Student: What is the target?

Tutor: A bacterial peptidyl-prolyl cis-trans isomerase, an enzyme that speeds rotation about the peptide bond preceding proline. The site combines an aromatic, largely hydrophobic pocket with surrounding loops rich in prolines and charged residues.

Student: The target sequence is: MEETDSGLFIQVLQGGSGPPAGYGDEMGVHYTVWLPNGSKVDSSHDHDPPEPYPLILGSTSLIDGWVEGVTGMRMGERRKLVLPYDLAYGTEGRPPAIPAYSPLVFEVELADHIPAGEG

The starting binder, a nanobody, is: QVQLVESGGGLVQSGDSLRLSCTASGRFFHLYWMGWYRQAPGKRRELVADILNDGTTIYADSVKGRFTISRDNTKDTVYLQMNSLKPEDTAVYYCNAQPIAQREGYWGKGTQVTVSS

Here is the predicted structure of the unmutated complex.
């Protein structure tokens, strides 16, 4: 697992294929998120239906750790991300599920990808 | 992207019940953490109740035992059942939808609840 200049930790768990995700791309991202103590907060795989989270990179107002953490992903790629609180929900958190000053652990998978200009 | 429309507010007497509804437009309701907040005149907006995707609920102390939040993902709707209403519950009630990956959530325009003694 490697720390980036922002303090984000990234580990590629499974490589993907095709073009890397960039700004302007439409993406569908499956995720699981945990608190640092290992408690699972949410997972897109557990929803009914289990759909990936839809976003447009650069347009959707993502938390900073996701902006950095999903950029460059290829279709089918899976990553583990460890977000310090500044790259997640900051000093306020999102109570009650995410406390103030909470780091977050994500596992993300790029499940849908439409590069900009293909639609 | 997401519009939230609250309904069910009104003028009621102390001790009455009301049920608020909030319907989300667009897709992917099942991805959102949903909540109700309220703001009385001269006060800050405060949490009333949250409901997460796994059904976990959290309530403000002032409403515990009287209010119940629920959601129906087949109707893209979150509800707030408000029992034993008090004049102190008078406020504009706002629906909130929070996607996990976004810093800011979505808010409805609010519905007025007025409880007279």
């Amino acid at each position: 697992m490697e720390e980036t200049d922002s303090g984000l930790f990234i580990q590629v768990l499974q490589g993907g294929s095709g073009p890397p995700a960039g700004y302007g791309d439409e993406m569908g991202v499956h995720y699981t998120v945990w608190l640092p103590n290992g408690s699972k907060v949410d997972s897109s795989h557990d929803h009914d239906p289990p759909e990936p989270y839809p976003l447009i990179l650069g347009s959707t107002s993502l938390i900073d750790g996701w902006v950095e953490g999903v950029t460059g992903m290829r279709m089918g790629e899976r990553r583990k991300l460890v977000l310090p609180y500044d790259l997640a929900y900051g000093t306020e958190g999102r109570p009650p599920a995410i406390p103030a000053y909470s780091p977050l652990v994500f596992e993300v998978e790029l499940a849908d990808h439409i590069p900009a200009g293909e639609g | 992207q997401v519009q939230l429309v609250e309904s069910g507010g009104g003028l009621v007497q102390s001790g009455d019940s009301l049920r608020l509804s909030c319907t989300a437009s667009g897709r992917f309701f099942h991805l959102y953490w949903m909540g109700w907040y309220r703001q009385a005149p001269g006060k800050r907006r405060e949490l009333v109740a949250d409901i997460l995707n796994d059904g976990t609920t959290i309530y403000a102390d002032s409403v515990k035992g009287r209010f119940t939040i629920s959601r129906d993902n087949t109707k893209d709707t979150v509800y707030l059942q408000m029992n034993s209403l008090k004049p102190e519950d008078t406020a504009v009630y706002y629906c909130n939808a929070q996607p996990i990956a976004q810093r800011e959530g979505y808010w409805g325009k609010g519905t007025q609840v007025t409880v007279s003694s």

How should I read the results?

Tutor: The structures are computed rather than measured, so every effect on binding is a prediction. Numbering runs sequentially along each chain, not by an antibody scheme. Edits are always in the binder, and the partners they touch belong to the target. Each design builds on the best so far, the incumbent, and is compared with it.

Student: Take p.Leu31Met. This CDR1 leucine rests against the target's His47, Tyr53 and Pro54.

Tutor: The design is predicted to bind more tightly and becomes the incumbent. Methionine keeps the same partners, while binder His30 gains a hydrogen bond to Glu51 and binder Trp33 loses one to Asp42. An unbranched, flexible side chain may fit more easily among these rings.

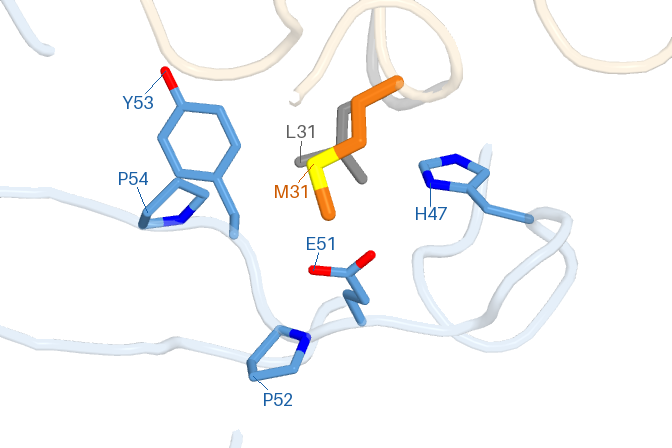
The p.Leu31Met edit beside target His47, Tyr53 and Pro54, with the old side chain gray, the new one orange and target residues blue. Only one of the repeated predictions is pictured each time, with dashes for its possible hydrogen bonds; the text counts only contacts that most of the models share.

Student: What about p.Arg103Tyr in CDR3? Arginine forms a salt bridge with Asp64 and hydrogen-bonds to the backbones of Ser61 and Leu62.

Tutor: Computed binding is about the same, so arginine stays. Tyrosine keeps the backbone bond to Ser61 and lies against Ile63 and Tyr89, which may offset the lost salt bridge.

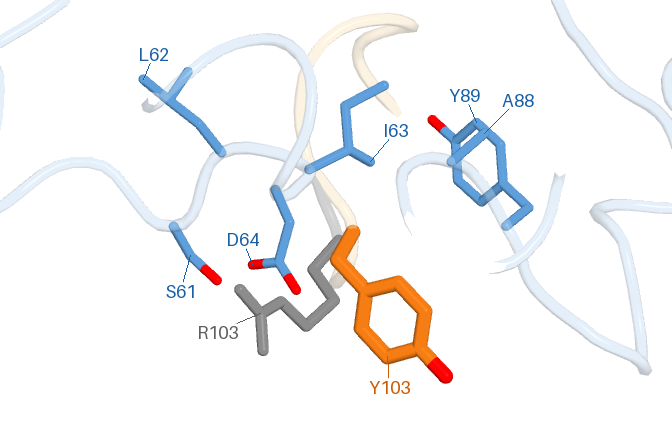
The p.Arg103Tyr edit with target Ser61, Ile63, Asp64 and Tyr89.

Student: In CDR2, Ile58 touches the target's Pro96. What does p.Ile58Phe do?

Tutor: The modelled interface improves, and Phe58 is carried forward. The partner is still Pro96, but an aromatic face probably covers the proline ring better, a common pairing in proteins.

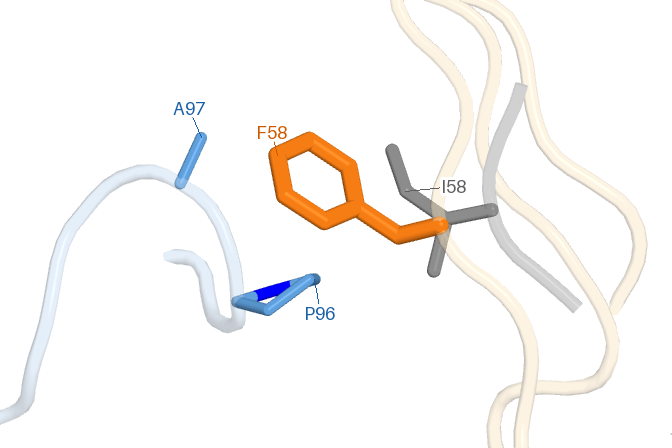
The p.Ile58Phe edit with target Pro96 and Ala97.

Student: And p.Arg103Lys, replacing the arginine that bonds to Ser61 and Asp64?

Tutor: The predicted effect is neutral, and the edit is not kept. Lysine preserves the salt bridge and the backbone bond to Ser61, and also touches Ile63, so the two cations seem interchangeable here.

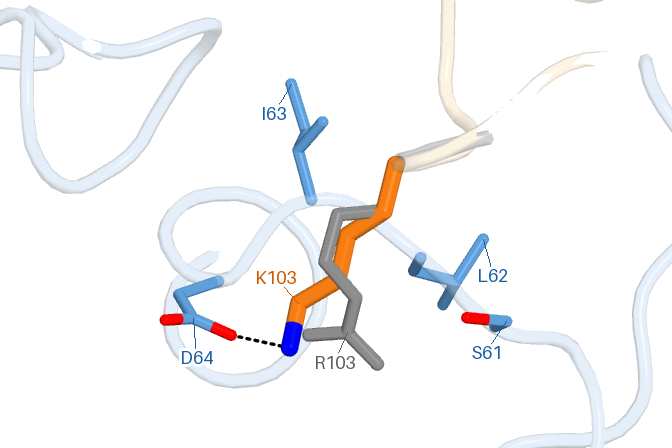
The p.Arg103Lys edit with target Ser61, Ile63 and Asp64.

Student: Phe28 in CDR1 sits against the target's Pro54. How does p.Phe28Tyr fare?

Tutor: Computed binding holds level, leaving the incumbent in place. The ring still meets Pro54, and the added hydroxyl finds no evident partner.

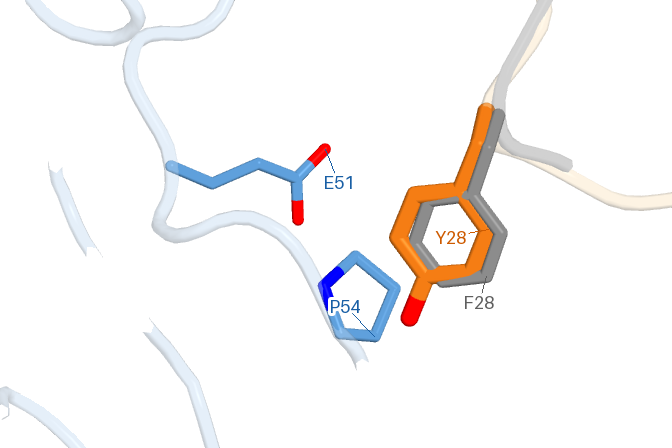
The p.Phe28Tyr edit with target Glu51 and Pro54.

Student: Consider p.Phe58Pro, at the ring covering Pro96.

Tutor: This design is predicted to bind more weakly, so Phe58 remains. Proline still reaches Pro96, but it offers less surface and may strain the binder's backbone.

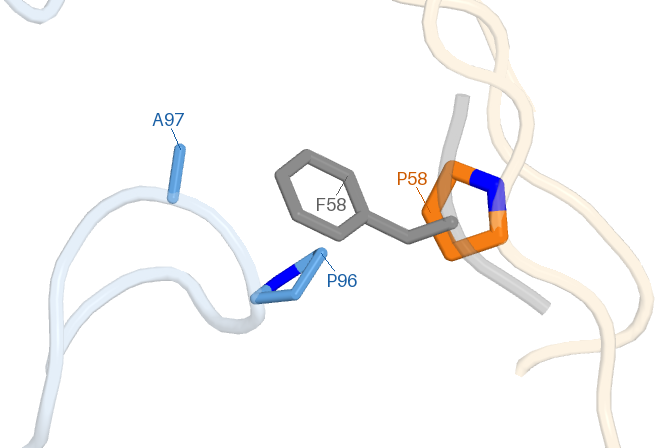
The p.Phe58Pro edit with target Pro96 and Ala97.

Student: What happens with p.Met31Leu? Methionine contacts His47, Tyr53 and Pro54.

Tutor: Computed binding goes down, and methionine stays. Leucine holds Tyr53 and Pro54 but here misses His47. Binder Arg27 also loses its salt bridge to Glu51, and binder His30 its bond to the Pro49 backbone, suggesting that position 31 helps seat the whole loop.

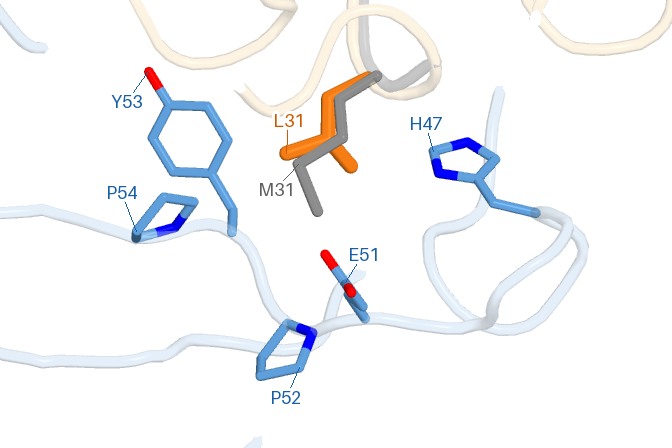
The p.Met31Leu edit with target His47, Tyr53 and Pro54.

Student: Trp33 in CDR1 spans the target's Val41, Arg94, Ala97 and Ile98. What of p.Trp33Val?

Tutor: The modelled interface deteriorates sharply, and the edit is dropped. Valine makes no lasting contact with the target. It is presumably far too small to bridge the surfaces that the broad indole ring joins.

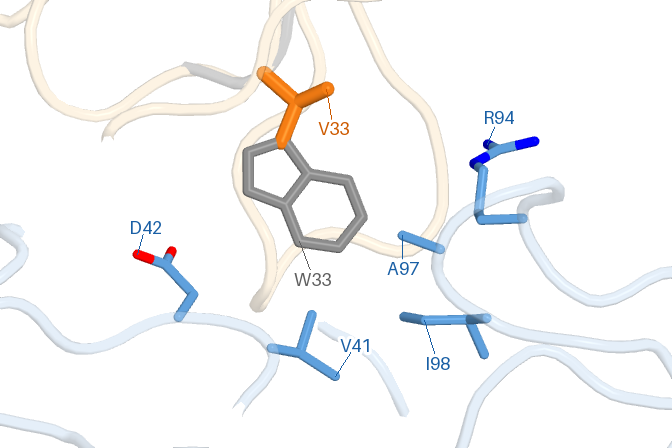
The p.Trp33Val edit with target Val41, Arg94, Ala97 and Ile98.

Student: How about p.Ile100Val? This CDR3 isoleucine touches the target's Tyr31, and its backbone hydrogen-bonds to Tyr89.

Tutor: Predicted binding is essentially unchanged, so isoleucine is retained. Valine still meets Tyr31, though the Tyr89 bond disappears. The pocket apparently accepts a slightly smaller hydrophobic group.

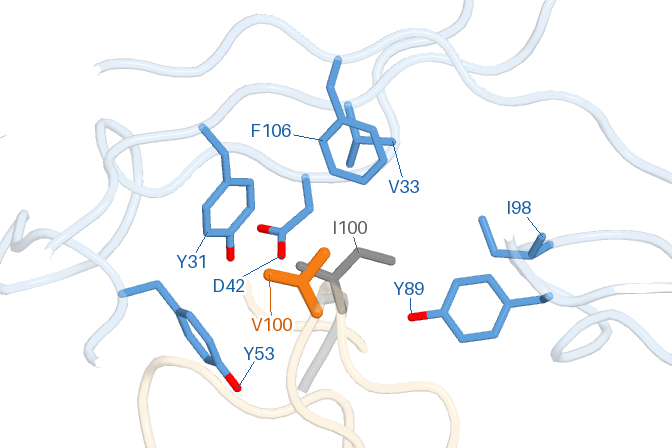
The p.Ile100Val edit with target Tyr31, Tyr89 and Phe106.

Student: Now p.Met31Leu + p.Asn53Met + p.Pro99Ser. Met31 touches His47, Tyr53 and Pro54; binder Asn53 hydrogen-bonds to His47; and Pro99 leans on the target's Tyr53.

Tutor: The predicted effect is negative, and none is kept. Leu31 again misses His47, Met53 touches Asp42 and His47 without the hydrogen bond, and Ser99 bonds to the target's Tyr53 and Tyr89. Leucine was unfavorable alone and could account for the decline, so the other edits cannot be judged separately.

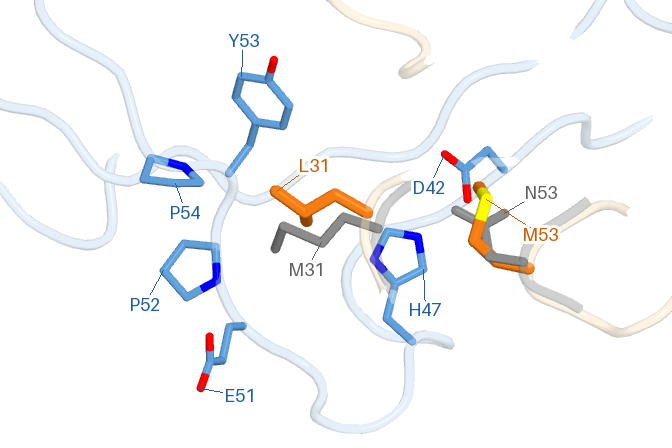
The p.Met31Leu and p.Asn53Met edits with target Asp42, His47, Tyr53 and Pro54.

Student: What about p.Phe28Val + p.Leu52Asp + p.Asn96His? Phe28 meets Pro54, Leu52 only grazes Ala97, and Asn96 hydrogen-bonds to Arg94.

Tutor: Computed binding goes down, so the incumbent stands. Val28 touches Glu51 and Pro54, Asp52 has no stable partner, and His96 merely brushes Arg94. The lost ring, the added charge or the missing hydrogen bond could each contribute.

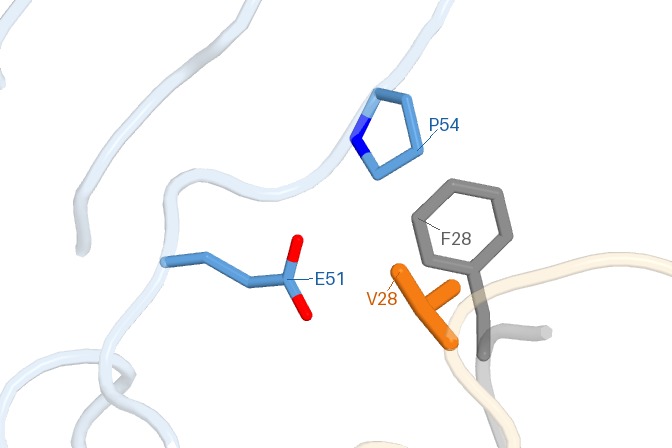
The p.Phe28Val edit with target Glu51 and Pro54.

Student: Take p.Met31Trp + p.Trp33Arg + p.Gln98Tyr. Met31 lies against His47, Tyr53 and Pro54, Trp33 reaches from Val41 to Ile98, and Gln98 touches Arg94.

Tutor: The design is predicted to bind much more weakly and is set aside. Tyr98 still meets Arg94, but neither Trp31 nor Arg33 holds on to the target. Losing Trp33 is a plausible cause, given the valine result, and arginine may be repelled by Arg94, although this combination isolates neither effect.

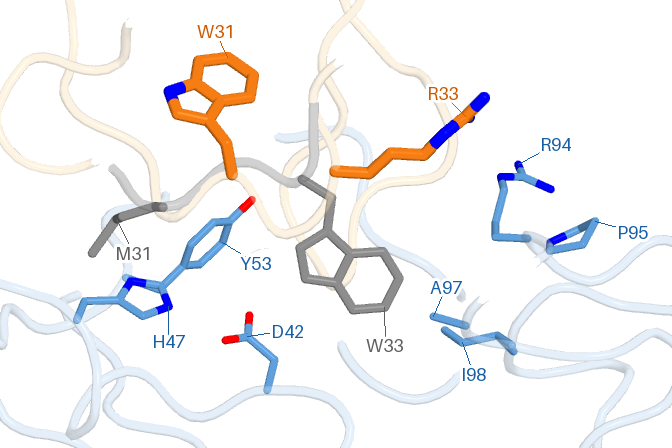
The p.Met31Trp and p.Trp33Arg edits with target His47, Tyr53, Arg94 and Ile98.

Student: And p.Phe28Tyr + p.Asn53Pro + p.Arg103Lys? Phe28 contacts Pro54, Asn53 hydrogen-bonds to His47, and Arg103 bonds to Ser61 and Asp64.

Tutor: Computed binding goes up, and all three enter the incumbent. Tyr28 touches Glu51 as well as Pro54, Pro53 rests on His47, and Lys103 keeps both partners while adding Leu62 and Ile63. Binder Trp33 also regains its hydrogen bond to Asp42. The tyrosine and lysine were each neutral alone, which hints at proline, perhaps through stiffening CDR2, but the edits may be acting together.

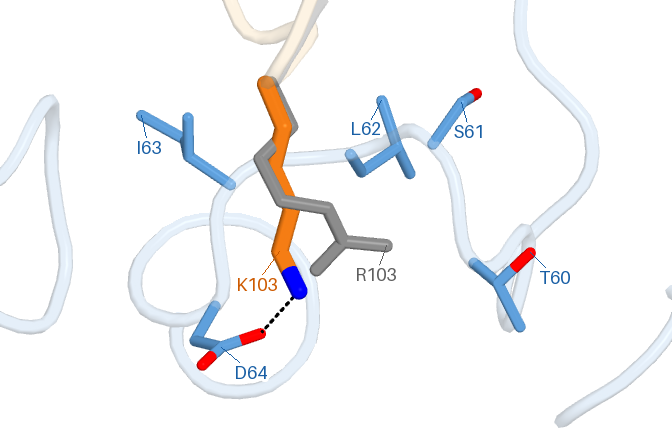
The p.Arg103Lys edit with target Ser61, Leu62, Ile63 and Asp64.

Student: Asp50 in CDR2 forms a salt bridge with the target's Arg94. What does p.Asp50Glu do?

Tutor: The predicted effect is negligible, and aspartate stays. Glutamate makes the same bridge, and binder Gln98 gains a hydrogen bond to Arg94. The long, flexible arginine can probably accommodate either acid.

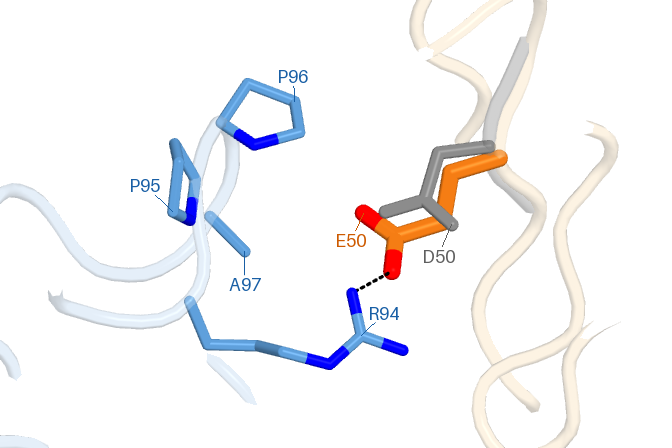
The p.Asp50Glu edit with target Arg94 and Pro96.

Student: What of p.Pro53Tyr, where the binder's proline rests on His47?

Tutor: The modelled interface deteriorates, so proline remains. Tyrosine reaches Asp42 and Asp46 in addition to His47, yet binder Trp33 no longer packs against Asp42, and binder Ile100 loses Phe106. The bulky ring may displace its neighbors, or the loop may miss proline's rigidity.

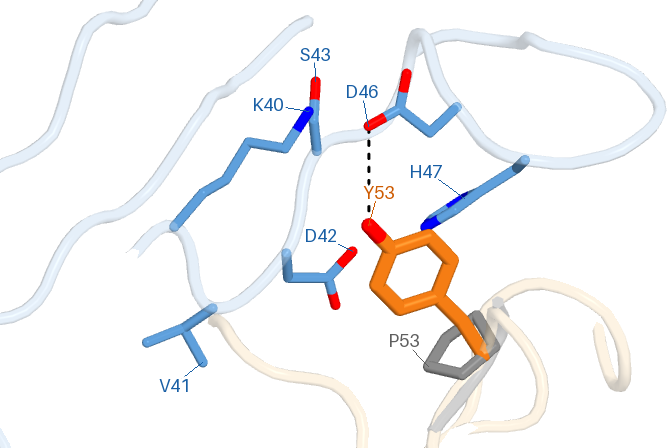
The p.Pro53Tyr edit with target Asp42, Asp46 and His47.

Student: Consider p.Tyr28His + p.Leu52Ala + p.Pro99Tyr. Tyr28 touches Glu51 and Pro54, Leu52 now skims Val41, and Pro99 meets the target's Tyr53.

Tutor: The predicted effect is negative, and the incumbent is retained. His28 hydrogen-bonds to Glu51 and keeps Pro54, Ala52 loses touch with the target, and Tyr99 still meets Tyr53. Elsewhere, binder Arg27 loses Glu51 and binder Trp33 loses Ile98. The fit may have shifted, but no single edit can be blamed.

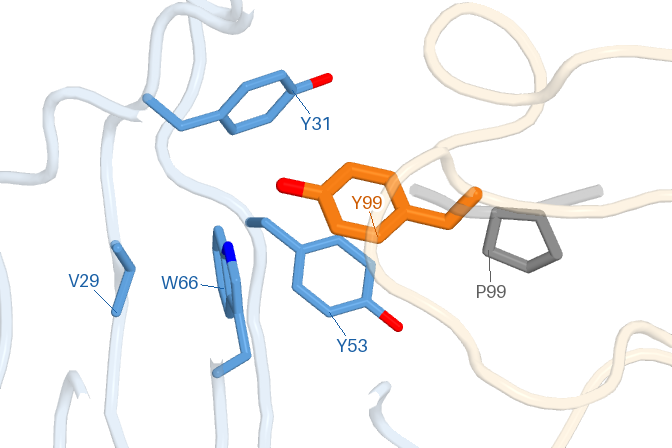
The p.Pro99Tyr edit with target Tyr31, Tyr53 and Trp66.

Student: How does p.Met31Arg fare? In this incumbent, methionine contacts the target's His47 and Tyr53.

Tutor: Computed binding goes down steeply, and methionine stays. Arginine touches His47 and Pro54, forms a salt bridge with Glu51 and bonds to the Pro52 backbone, but it abandons Tyr53. Binder Arg27 and His30 both lose their bonds to Glu51. The new charge seems to compete with its neighbors for that acid while giving up a hydrophobic contact.

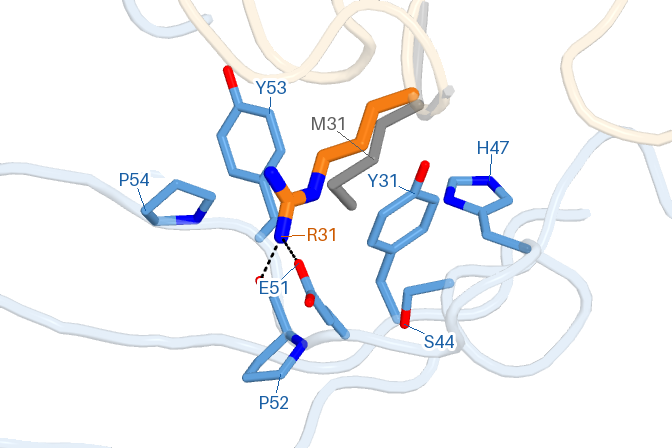
The p.Met31Arg edit with target His47, Glu51, Pro52 and Tyr53.

Student: And p.Tyr28Phe, at the ring touching Glu51 and Pro54?

Tutor: Predicted binding hardly moves, so tyrosine is kept. Phenylalanine has the same partners, again suggesting that the hydroxyl adds little.

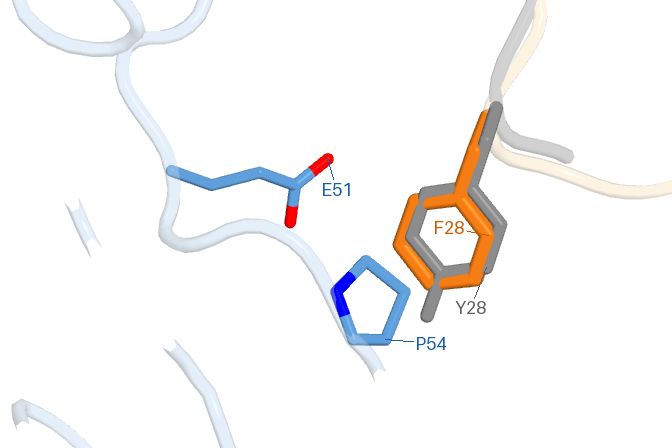
The p.Tyr28Phe edit with target Glu51 and Pro54.

Student: What about p.Asp50Ser, at the aspartate paired with Arg94?

Tutor: Computed binding is about level, and the incumbent stands. Serine only brushes Pro96, so the salt bridge is gone, as is binder Asn96's hydrogen bond to Arg94. The backbone of binder Pro99 bonds to Arg94 instead, which may compensate.

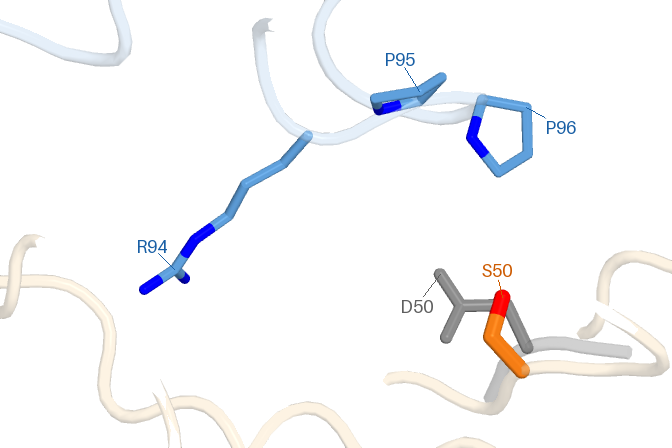
The p.Asp50Ser edit with target Arg94, Pro95 and Pro96.

Student: Which design is best overall?

Tutor: The one carrying p.Phe28Tyr + p.Leu31Met + p.Asn53Pro + p.Ile58Phe + p.Arg103Lys. It is predicted to bind much more tightly than the starting nanobody, and its interface is modelled with confidence.

Its sequence is: QVQLVESGGGLVQSGDSLRLSCTASGRYFHMYWMGWYRQAPGKRRELVADILPDGTTFYADSVKGRFTISRDNTKDTVYLQMNSLKPEDTAVYYCNAQPIAQKEGYWGKGTQVTVSS

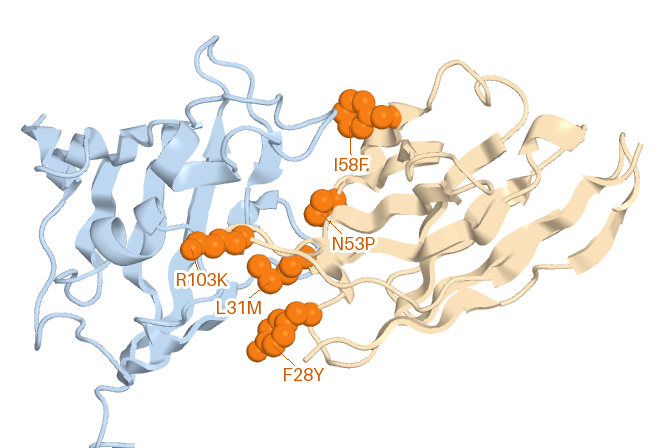
The whole final complex, with the target pale blue, the binder pale orange and the side chains that differ from the start as orange spheres.

Student: So what does this target want from a binder?

Tutor: The predictions favor well-fitted hydrophobic and aromatic contacts. They point to tryptophan at binder position 33, spanning Val41, Arg94, Ala97 and Ile98; flexible, uncharged methionine at 31, against His47 and Tyr53; and an aromatic ring at 58, over Pro96. Either phenylalanine or tyrosine suits 28, beside Pro54. Proline at 53 does better than tyrosine, though its gain over asparagine appears only in combination.

CDR3 occupies the pocket, with isoleucine or valine at 100 against the target's Tyr31, and backbone hydrogen bonds to Ser61, Ile63 and Tyr89. The charges at binder positions 50 and 103 each appear replaceable.

The predictions argue against shrinking Trp33, putting proline at 58, or placing leucine or arginine at 31. They also caution against adding a salt bridge at the expense of the bonds that binder Arg27 and His30 already make to Glu51.